# Shaping a minibinder for a folate-binding domain protein

The target is an aminomethyltransferase folate-binding domain-containing protein from Actinomycetota, and the sequence here may be just one domain of it.

Target sequence: MDVAARPRAFVRVAGPDARDYLQRMVSNDVDVLAVGASCPALLLTAKARLIAPVVVWRRGEDDYLLFTEPELGDAVRTQLTRMRLRAQCEIEAEEHESALVFGGEGVATDFPGAVEVLDAGLEPTLDEEELELRRIEAGVPRWGRELDERVLPAEAGLDETHISFTKGCYPGQEPVARLHYRGHVNRKLRVVELDDDATVERVTSTARRPDGTVVALAYVRT

The starting minibinder, 92 residues long: MIKIYINPKTKTIYVEYETKKGKKRKKPKFSSYISLSIEEIKEIIEELSELLGVYIKVYEEVDILDFDINGLLFYVLNLVDYALEDIEEEEE

Backbone model:
């Protein structure tokens, strides 16, 4: 069992309207979550610009906790608070320690092979460099490296994991659906090994393996 | 300035706005059924106008408007957000 520290920001959405509100606000289907279950999703602007990738965890019947990148907590809370209007739910930041656990039990998350475990005081067995290597090899995008407000979800592969194409309306759905059914992206995030590859145009992250080879995340022309 | 139009007879909601370059834009209609009175619609419009800082214009037609109140609020807010984002995008 390997453990890595992975700080997150957390926003709680709780109350009688929490489920219906989140279903209208995020790109994935939260209506199907049983208590204890989670799914990845996106919070998007009306023109489908990326506000934040999130993990939506149904902690209780009317109690949801959203996990996001540490620097995105305020953006998520602000957008959800602004759009709440008459929905009967409370939206508040929460503070938690979070660890990624490989080969254990916890909250299903957006990192292959790992779960998130909150407030357990676990000692890390992986350092930042070892976690970063795992992230890059798994193709997991990071805000400020692979992702910002200008990246299309489909360019980063988030349309495959974070978006339902069969649910009802959410902000940004129309441009997302149009791209999915009638369009294509001109670049796509890939895991590559850095060598003399002249086709790699935008490297966003790199890590060195123990054998000396360099693995990277890069946007590649499609 | 973003103008919001609600026509209960045609069941259309749309926004009109002008970009920084002076182009006049109209974000499209939707059809939805809700059970709200004209007075309730006006209260929601006033709340949205105050919350969002936008000008809202309501048609004064007397036909029964059949919208879901949460759906109406969400849809209008999304139309306004689209218009604001479009206005902020550019110059050239």

The site spans helices and loops of the target. It offers nonpolar surface at M25, A46, M83, L85 and P171, positive charge at R24, K47, R49, R82 and R86, and acidic side chains such as D17 and E174. All structures and binding outcomes here are computed predictions, not experimental measurements.

Each round applies a set of mutations to the best design so far. At first that is the starting binder, which has no reliably predicted position on the target.

## Along the binder's second helix

Would L48V in helix 1, with N70I, L73F and D81E in helix 2, weaken this binder's hold on the target or strengthen it? Weaken it, by prediction. Three mutations leave nonpolar side chains and the fourth lengthens an acid, but neither design docks convincingly enough for contacts to explain the result. The starting design stays.

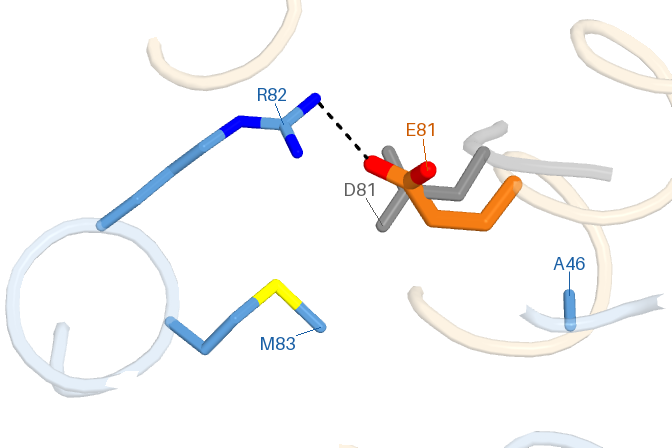
Binder mutation D81E near target A46, R82 and M83, with the old side chain in gray, the new one in orange and target residues in blue. In every panel, a dashed line is a polar contact in that particular model; the discussion ignores those that don't recur across predictions.

What is the verdict on D81Q with E85M? Detrimental to predicted binding. The pair removes negative charge from helix 2, which might matter at a site rich in arginine, but the placement is too uncertain to tell. Neither is kept.

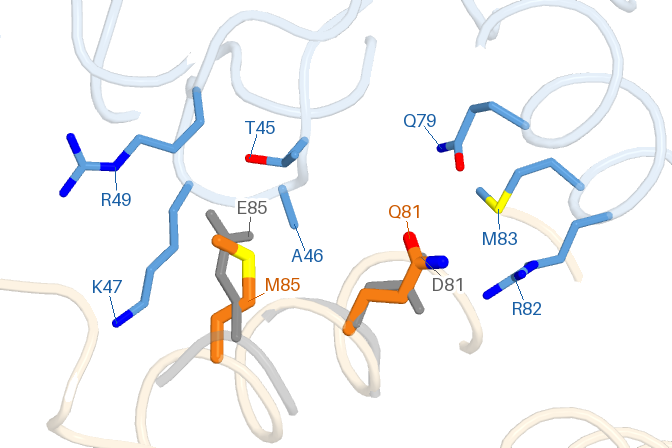
E85M and D81Q on the binder, with target T45, K47, R49 and R82.

Is binding diminished by L77A, Y82F, E85D and E89A? Yes, it is predicted to be. Each mutation trims a helix 2 side chain, and the binder still lacks a dependable pose in which to trace the cause. The set is dropped.

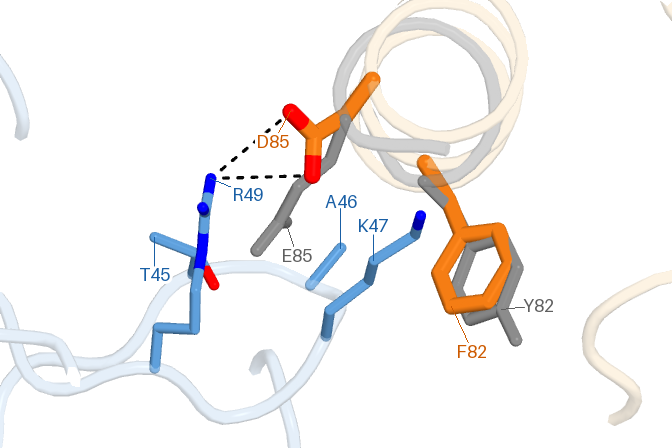
Binder mutations E85D and Y82F beside target T45, A46, K47 and R49.

Do E47F, N70H, F74V and D86E leave binding increased, decreased or unchanged? Modelled binding is decreased. Helix 1 gains an aromatic ring and binder position 74 loses one, but with the docking unresolved, no mutation can be singled out. The starting design remains.

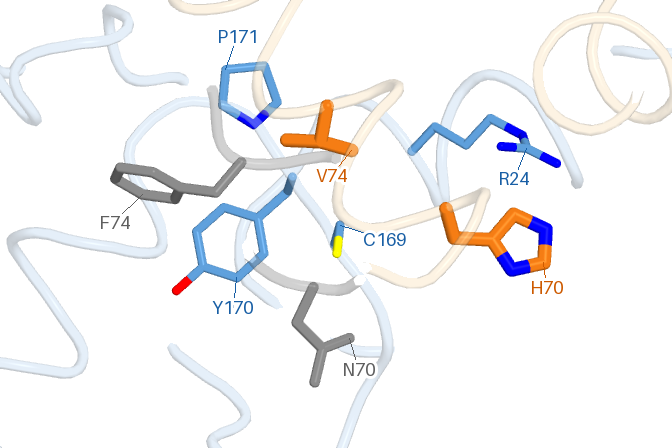
F74V and N70H near target R24, C169, Y170 and P171, with the old binder laid onto the new pose.

Which way does binding move with L73A, F74V, Y82L and E89W? Downward, in the prediction. Three helix 2 side chains shrink and an acid becomes a bulky tryptophan. Again there are no trustworthy contacts to interpret, and nothing carries forward.

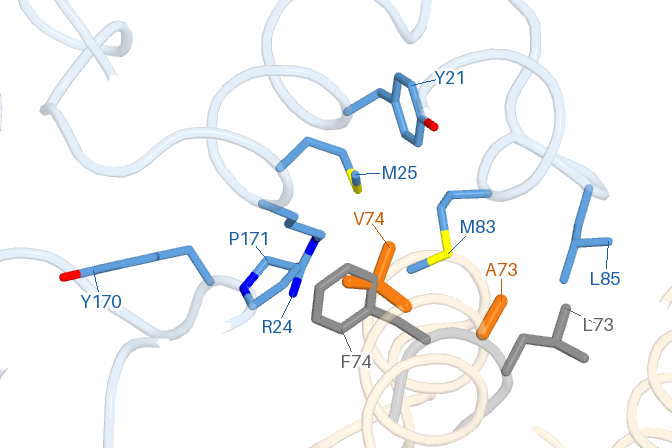
Binder mutations F74V and L73A with target Y21, R24, M25, M83 and L85.

## Both helices and the third strand

Is the variant with I44V, L51W, L52F and E85S worth pursuing? No, it is expected to bind worse. Most of the change falls in helix 1, including two new aromatic rings. Where the binder sits is still unclear, so the reason is too, and the set is discarded.

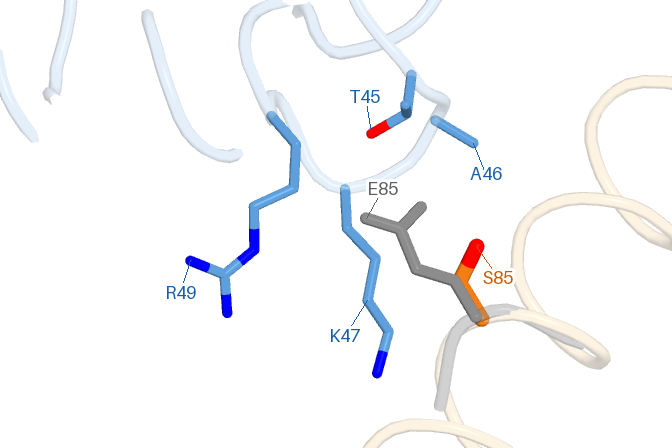
E85S on the binder, near target T45, A46, K47 and R49.

Would N70Q, L77V, N78L and Y82W leave this design worse at binding the target, or better? Better, the prediction says, and it becomes the best design so far.

Helix 2 now has a credible place on the target. Binder Q70 hydrogen-bonds to the backbone of target R84, R86 and A87 and rests against A87. Binder V77 meets target M83 and L85, binder L78 lies against target A46 and P171, and binder W82 covers target A46, K47 and P175. Plausibly the longer amide reaches the loop backbone while leucine suits a nonpolar patch better than asparagine, but the four mutations share the credit.

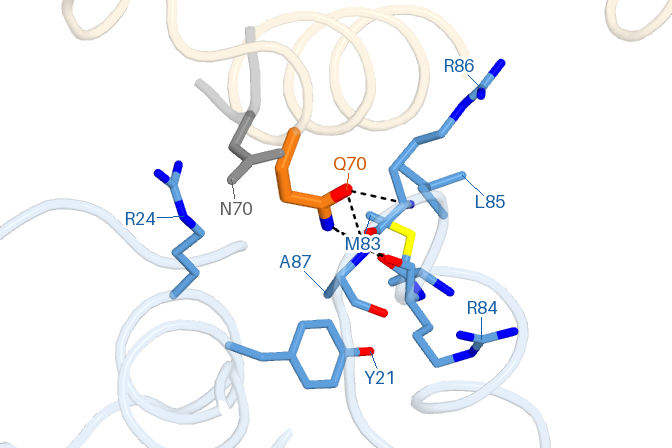
Binder mutation N70Q with target R24, R84, L85, R86 and A87.

What is the verdict on P28Y, L51K and Y75L? Beneficial for predicted binding, so all three are kept.

Their own contacts do not explain why. Binder residue 28, in strand 3, only grazes target E174 before and after, residue 51 has no lasting contact, and residue 75 gives up a faint touch on target R24 and C169. Elsewhere, the salt bridge to target E174 passes from binder K27 to K26. Binder I44 and Q70 settle against target R86, while binder E47 loses its salt bridge to that arginine and Q70 its hydrogen bond to target A87.

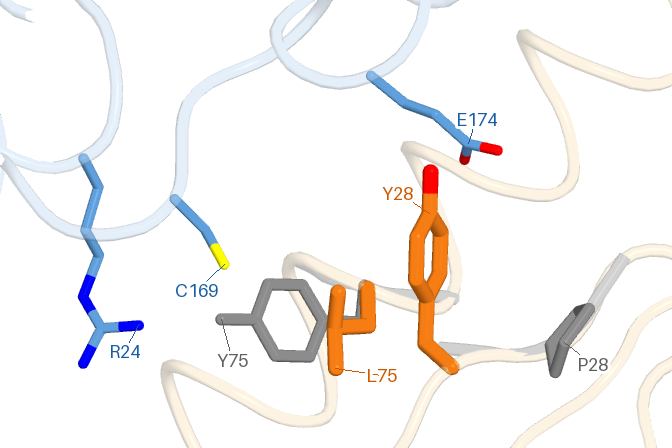
P28Y and Y75L on the binder, with target R24, C169 and E174.

## Helix 2 and the loop leading into it

Is binding diminished by D68G, L78I, D81E and E89Y? Yes, predicted binding falls sharply, and the set is rejected.

The variant no longer docks reliably. Beforehand, the binder's acids form salt bridges: D68 in the loop with target R24, D81 with target R82, and E89 with target K47 and R49. Removing two acids and lengthening the third probably weakens that charge pairing, though isoleucine at binder position 78 could also fit poorly against target A46 and P171.

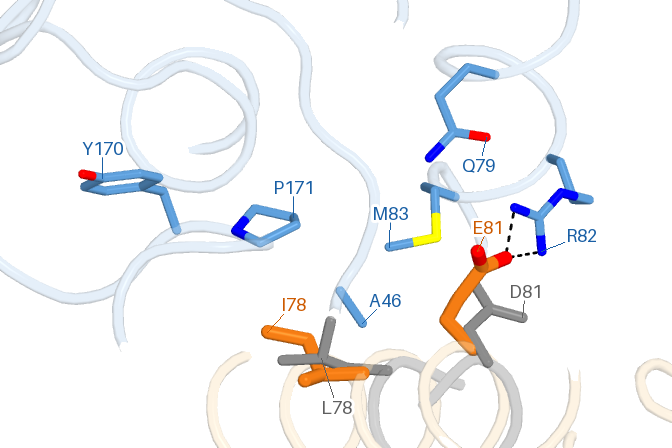
Binder mutations L78I and D81E near target A46, R82, M83 and P171.

Do Q70N and W82Y increase binding, decrease it or leave it unchanged? They decrease computed binding, so Q70 and W82 stay.

One carbon shorter, binder N70 loses the hydrogen bonds to the backbone of target R84 and R86 and only brushes the surrounding residues. Binder Y82 still lies on target A46 and K47 but misses P175. Lost reach is a reasonable reading at either position, and this round cannot separate them.

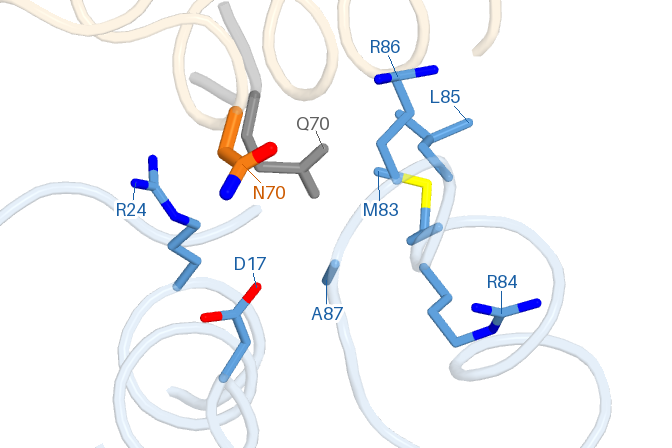
Q70N on the binder, with target D17, R24, R84, R86 and A87.

Which way does binding move with K51E and F74I? Neither way: the prediction is about the same, and the pair is not adopted.

Binder residue 51 has no steady partner with either charge. Binder I74 keeps the phenylalanine's contacts with target R24 and M83 but loses M25 and P171. Shifts elsewhere may balance out. For example, binder L73 gains target L85 and binder L78 gains target M83, while binder E85 loses hydrogen bonds to target T45 and the K47 backbone.

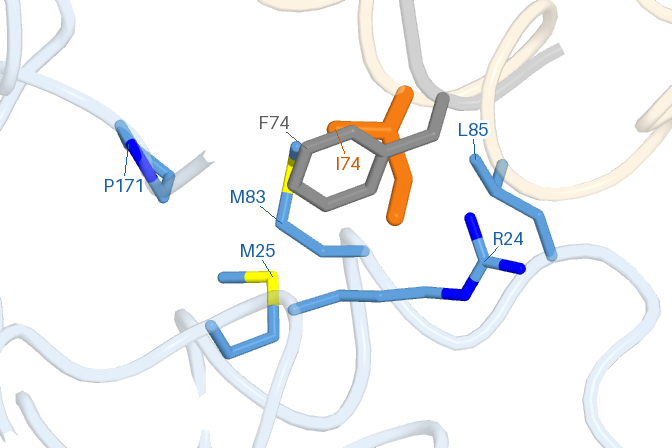
Binder mutation F74I among target R24, M25, M83, L85 and P171.

Is the variant with K26Q, L73M, L78F and E85G worth pursuing? No, it is predicted to bind far worse, and it is set aside.

The pose becomes uncertain, with several possible causes. K26Q removes the charge that pairs with target E174, L73M alters a contact with target R86, and L78F puts a larger ring where leucine meets target A46 and P171. E85G removes a side chain that hydrogen-bonds to the target's T45 to K47 loop, and glycine also tends to destabilize helices.

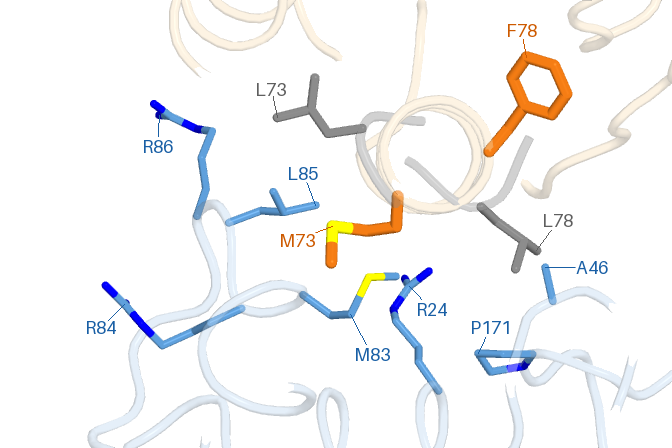
L73M and L78F near target A46, M83, R86 and P171, with the variant laid onto the earlier design's pose.

Would F30T, G71Q, L75N and E85M give a weaker binder or a stronger one? A stronger one, as modelled, and all four carry forward.

Where binder G71 scarcely reaches target R24, Q71 hydrogen-bonds to it. Binder M85 gives up the glutamate's hydrogen bonds and lies along target T45, K47 and R49; lysine and arginine have nonpolar stems that can suit methionine. Binder residues 30 and 75 make no steady contact. E85M also appears in an earlier losing pair, so its value may depend on context, or the gain may come from its companions.

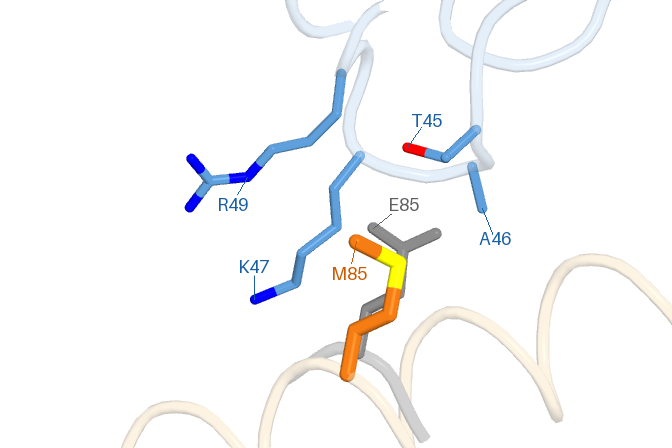
E85M on the binder, beside target T45, A46, K47 and R49.

What is the verdict on L73I with F74I? Beneficial in the prediction, making this the best design so far.

Binder I73 keeps the leucine's contacts with target L85 and R86. The smaller binder I74 holds target R24, M25 and M83 but releases Y21 and L85. Helix 1 also engages: binder E47 and L48 meet target L85, and E47 regains its salt bridge to target R86. Binder Q70, meanwhile, loses its bond to target R84. Since F74I is neutral in its earlier pairing, the benefit may reflect a resettled interface more than isoleucine itself.

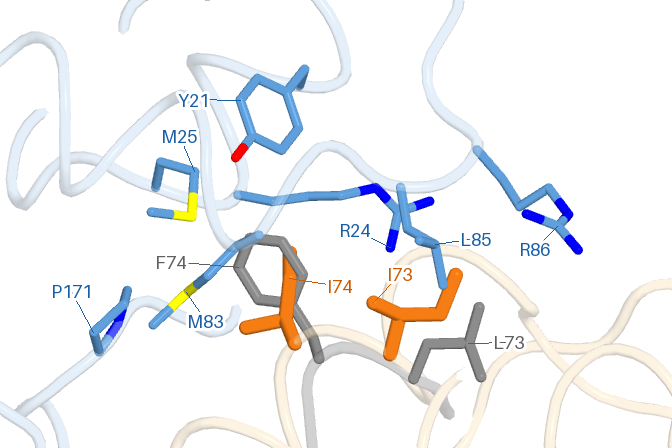
Binder mutations F74I and L73I with target R24, M25, M83, L85 and R86.

## Helix 1 and the surroundings of the interface

Is binding diminished by Y33G and I44V? No, predicted binding is enhanced, and both are kept. Binder V44 rests against target R86, which isoleucine only skims in the preceding design. That may be a snugger fit, although the loop mutation at binder position 33 could contribute indirectly despite having no steady target contact.

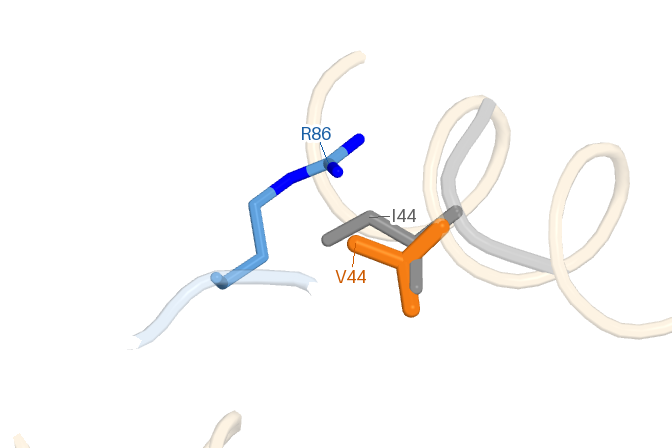
I44V on the binder, next to target R86.

Do E46K and V62P leave binding increased, decreased or unchanged? Essentially unchanged, by prediction. The charge reversal in helix 1 and the proline in a loop both fall at positions with no lasting target contact before or after, which fits the outcome. Neither is adopted.

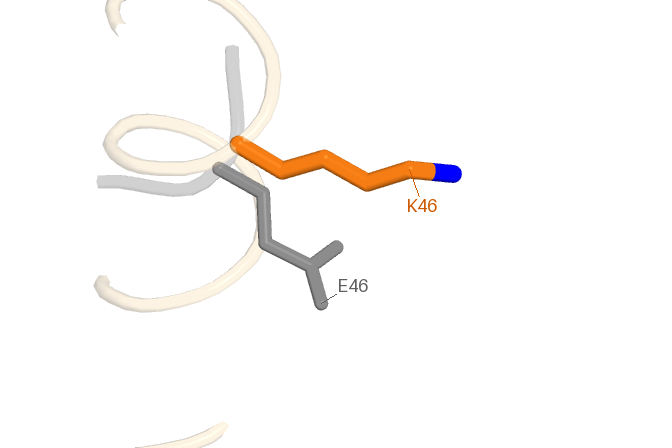
Binder mutation E46K, with no target residue close enough to be drawn.

Which way does binding move with E16I and I73L? Computed binding shows no clear change, so the best design so far stands.

Binder residue 16, in strand 2, does not engage the target, and either isomer at position 73 contacts target L85 and R86. Binder Q70 recovers its bond to the target R84 backbone and V77 its contact with target L85, while binder E47 and L48 leave that leucine and I74 leaves target M25. These trades appear to cancel.

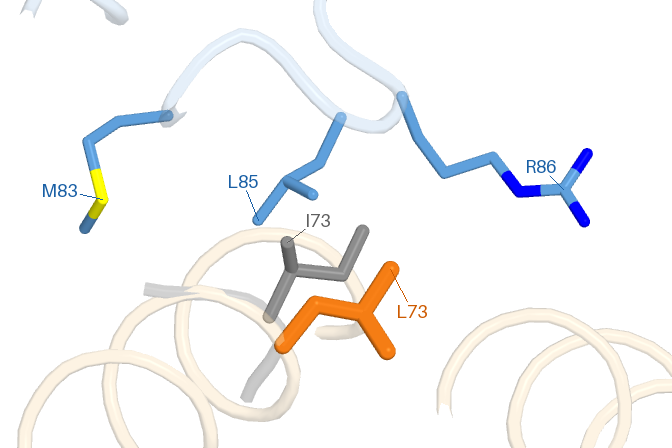
I73L on the binder, with target M83, L85 and R86.

## What this target wants from a binder

The best design overall comes from the round that adds Y33G and I44V. It is predicted to bind far better than the start, with a confidently modelled interface.

Its sequence: MIKIYINPKTKTIYVEYETKKGKKRKKYKTSSGISLSIEEIKEVIEELSEKLGVYIKVYEEVDILDFDIQQLIINVVLLVDWALMDIEEEEE

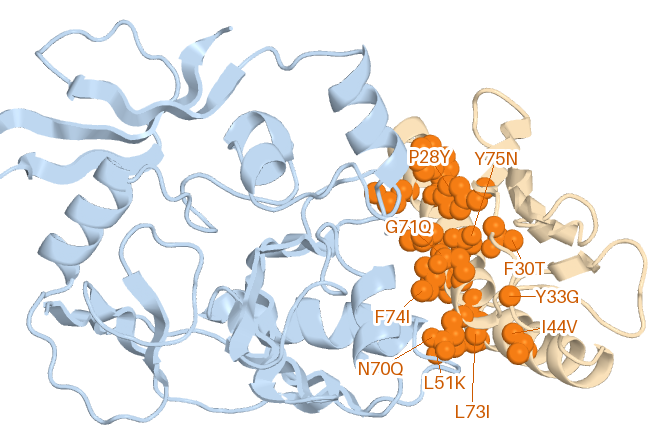
The whole final complex, with the target in pale blue, the binder in pale orange and side chains that differ from the start as orange spheres.

The predictions favor a nonpolar stripe along helix 2. Binder I73, I74, V77 and L78 cover target M25, A46, M83, L85 and P171, while binder W82 and M85 lie on the target's T45 to K47 loop. From helix 1, V44 meets target R86 and L48 meets target L85. Position 73 appears to accept leucine or isoleucine, and position 74 phenylalanine or isoleucine.

Around that stripe, they favor complementary charges. Binder E47, D68 and D81 pair with target R86, R24 and R82 respectively. Binder D86 and E89 pair with target K47, E89 also reaches target R49, and binder K26 pairs with target E174. Glutamines at binder positions 70 and 71 supply hydrogen bonds, in this design to target D17 and R24.

The predictions disfavor shrinking binder Q70 and W82 together, and the steepest losses come when L78 is replaced along with salt-bridging residues. Because every round changes several residues, these are lessons about combinations: the modelled interface does best when it keeps both its nonpolar stripe and the charged partners around it.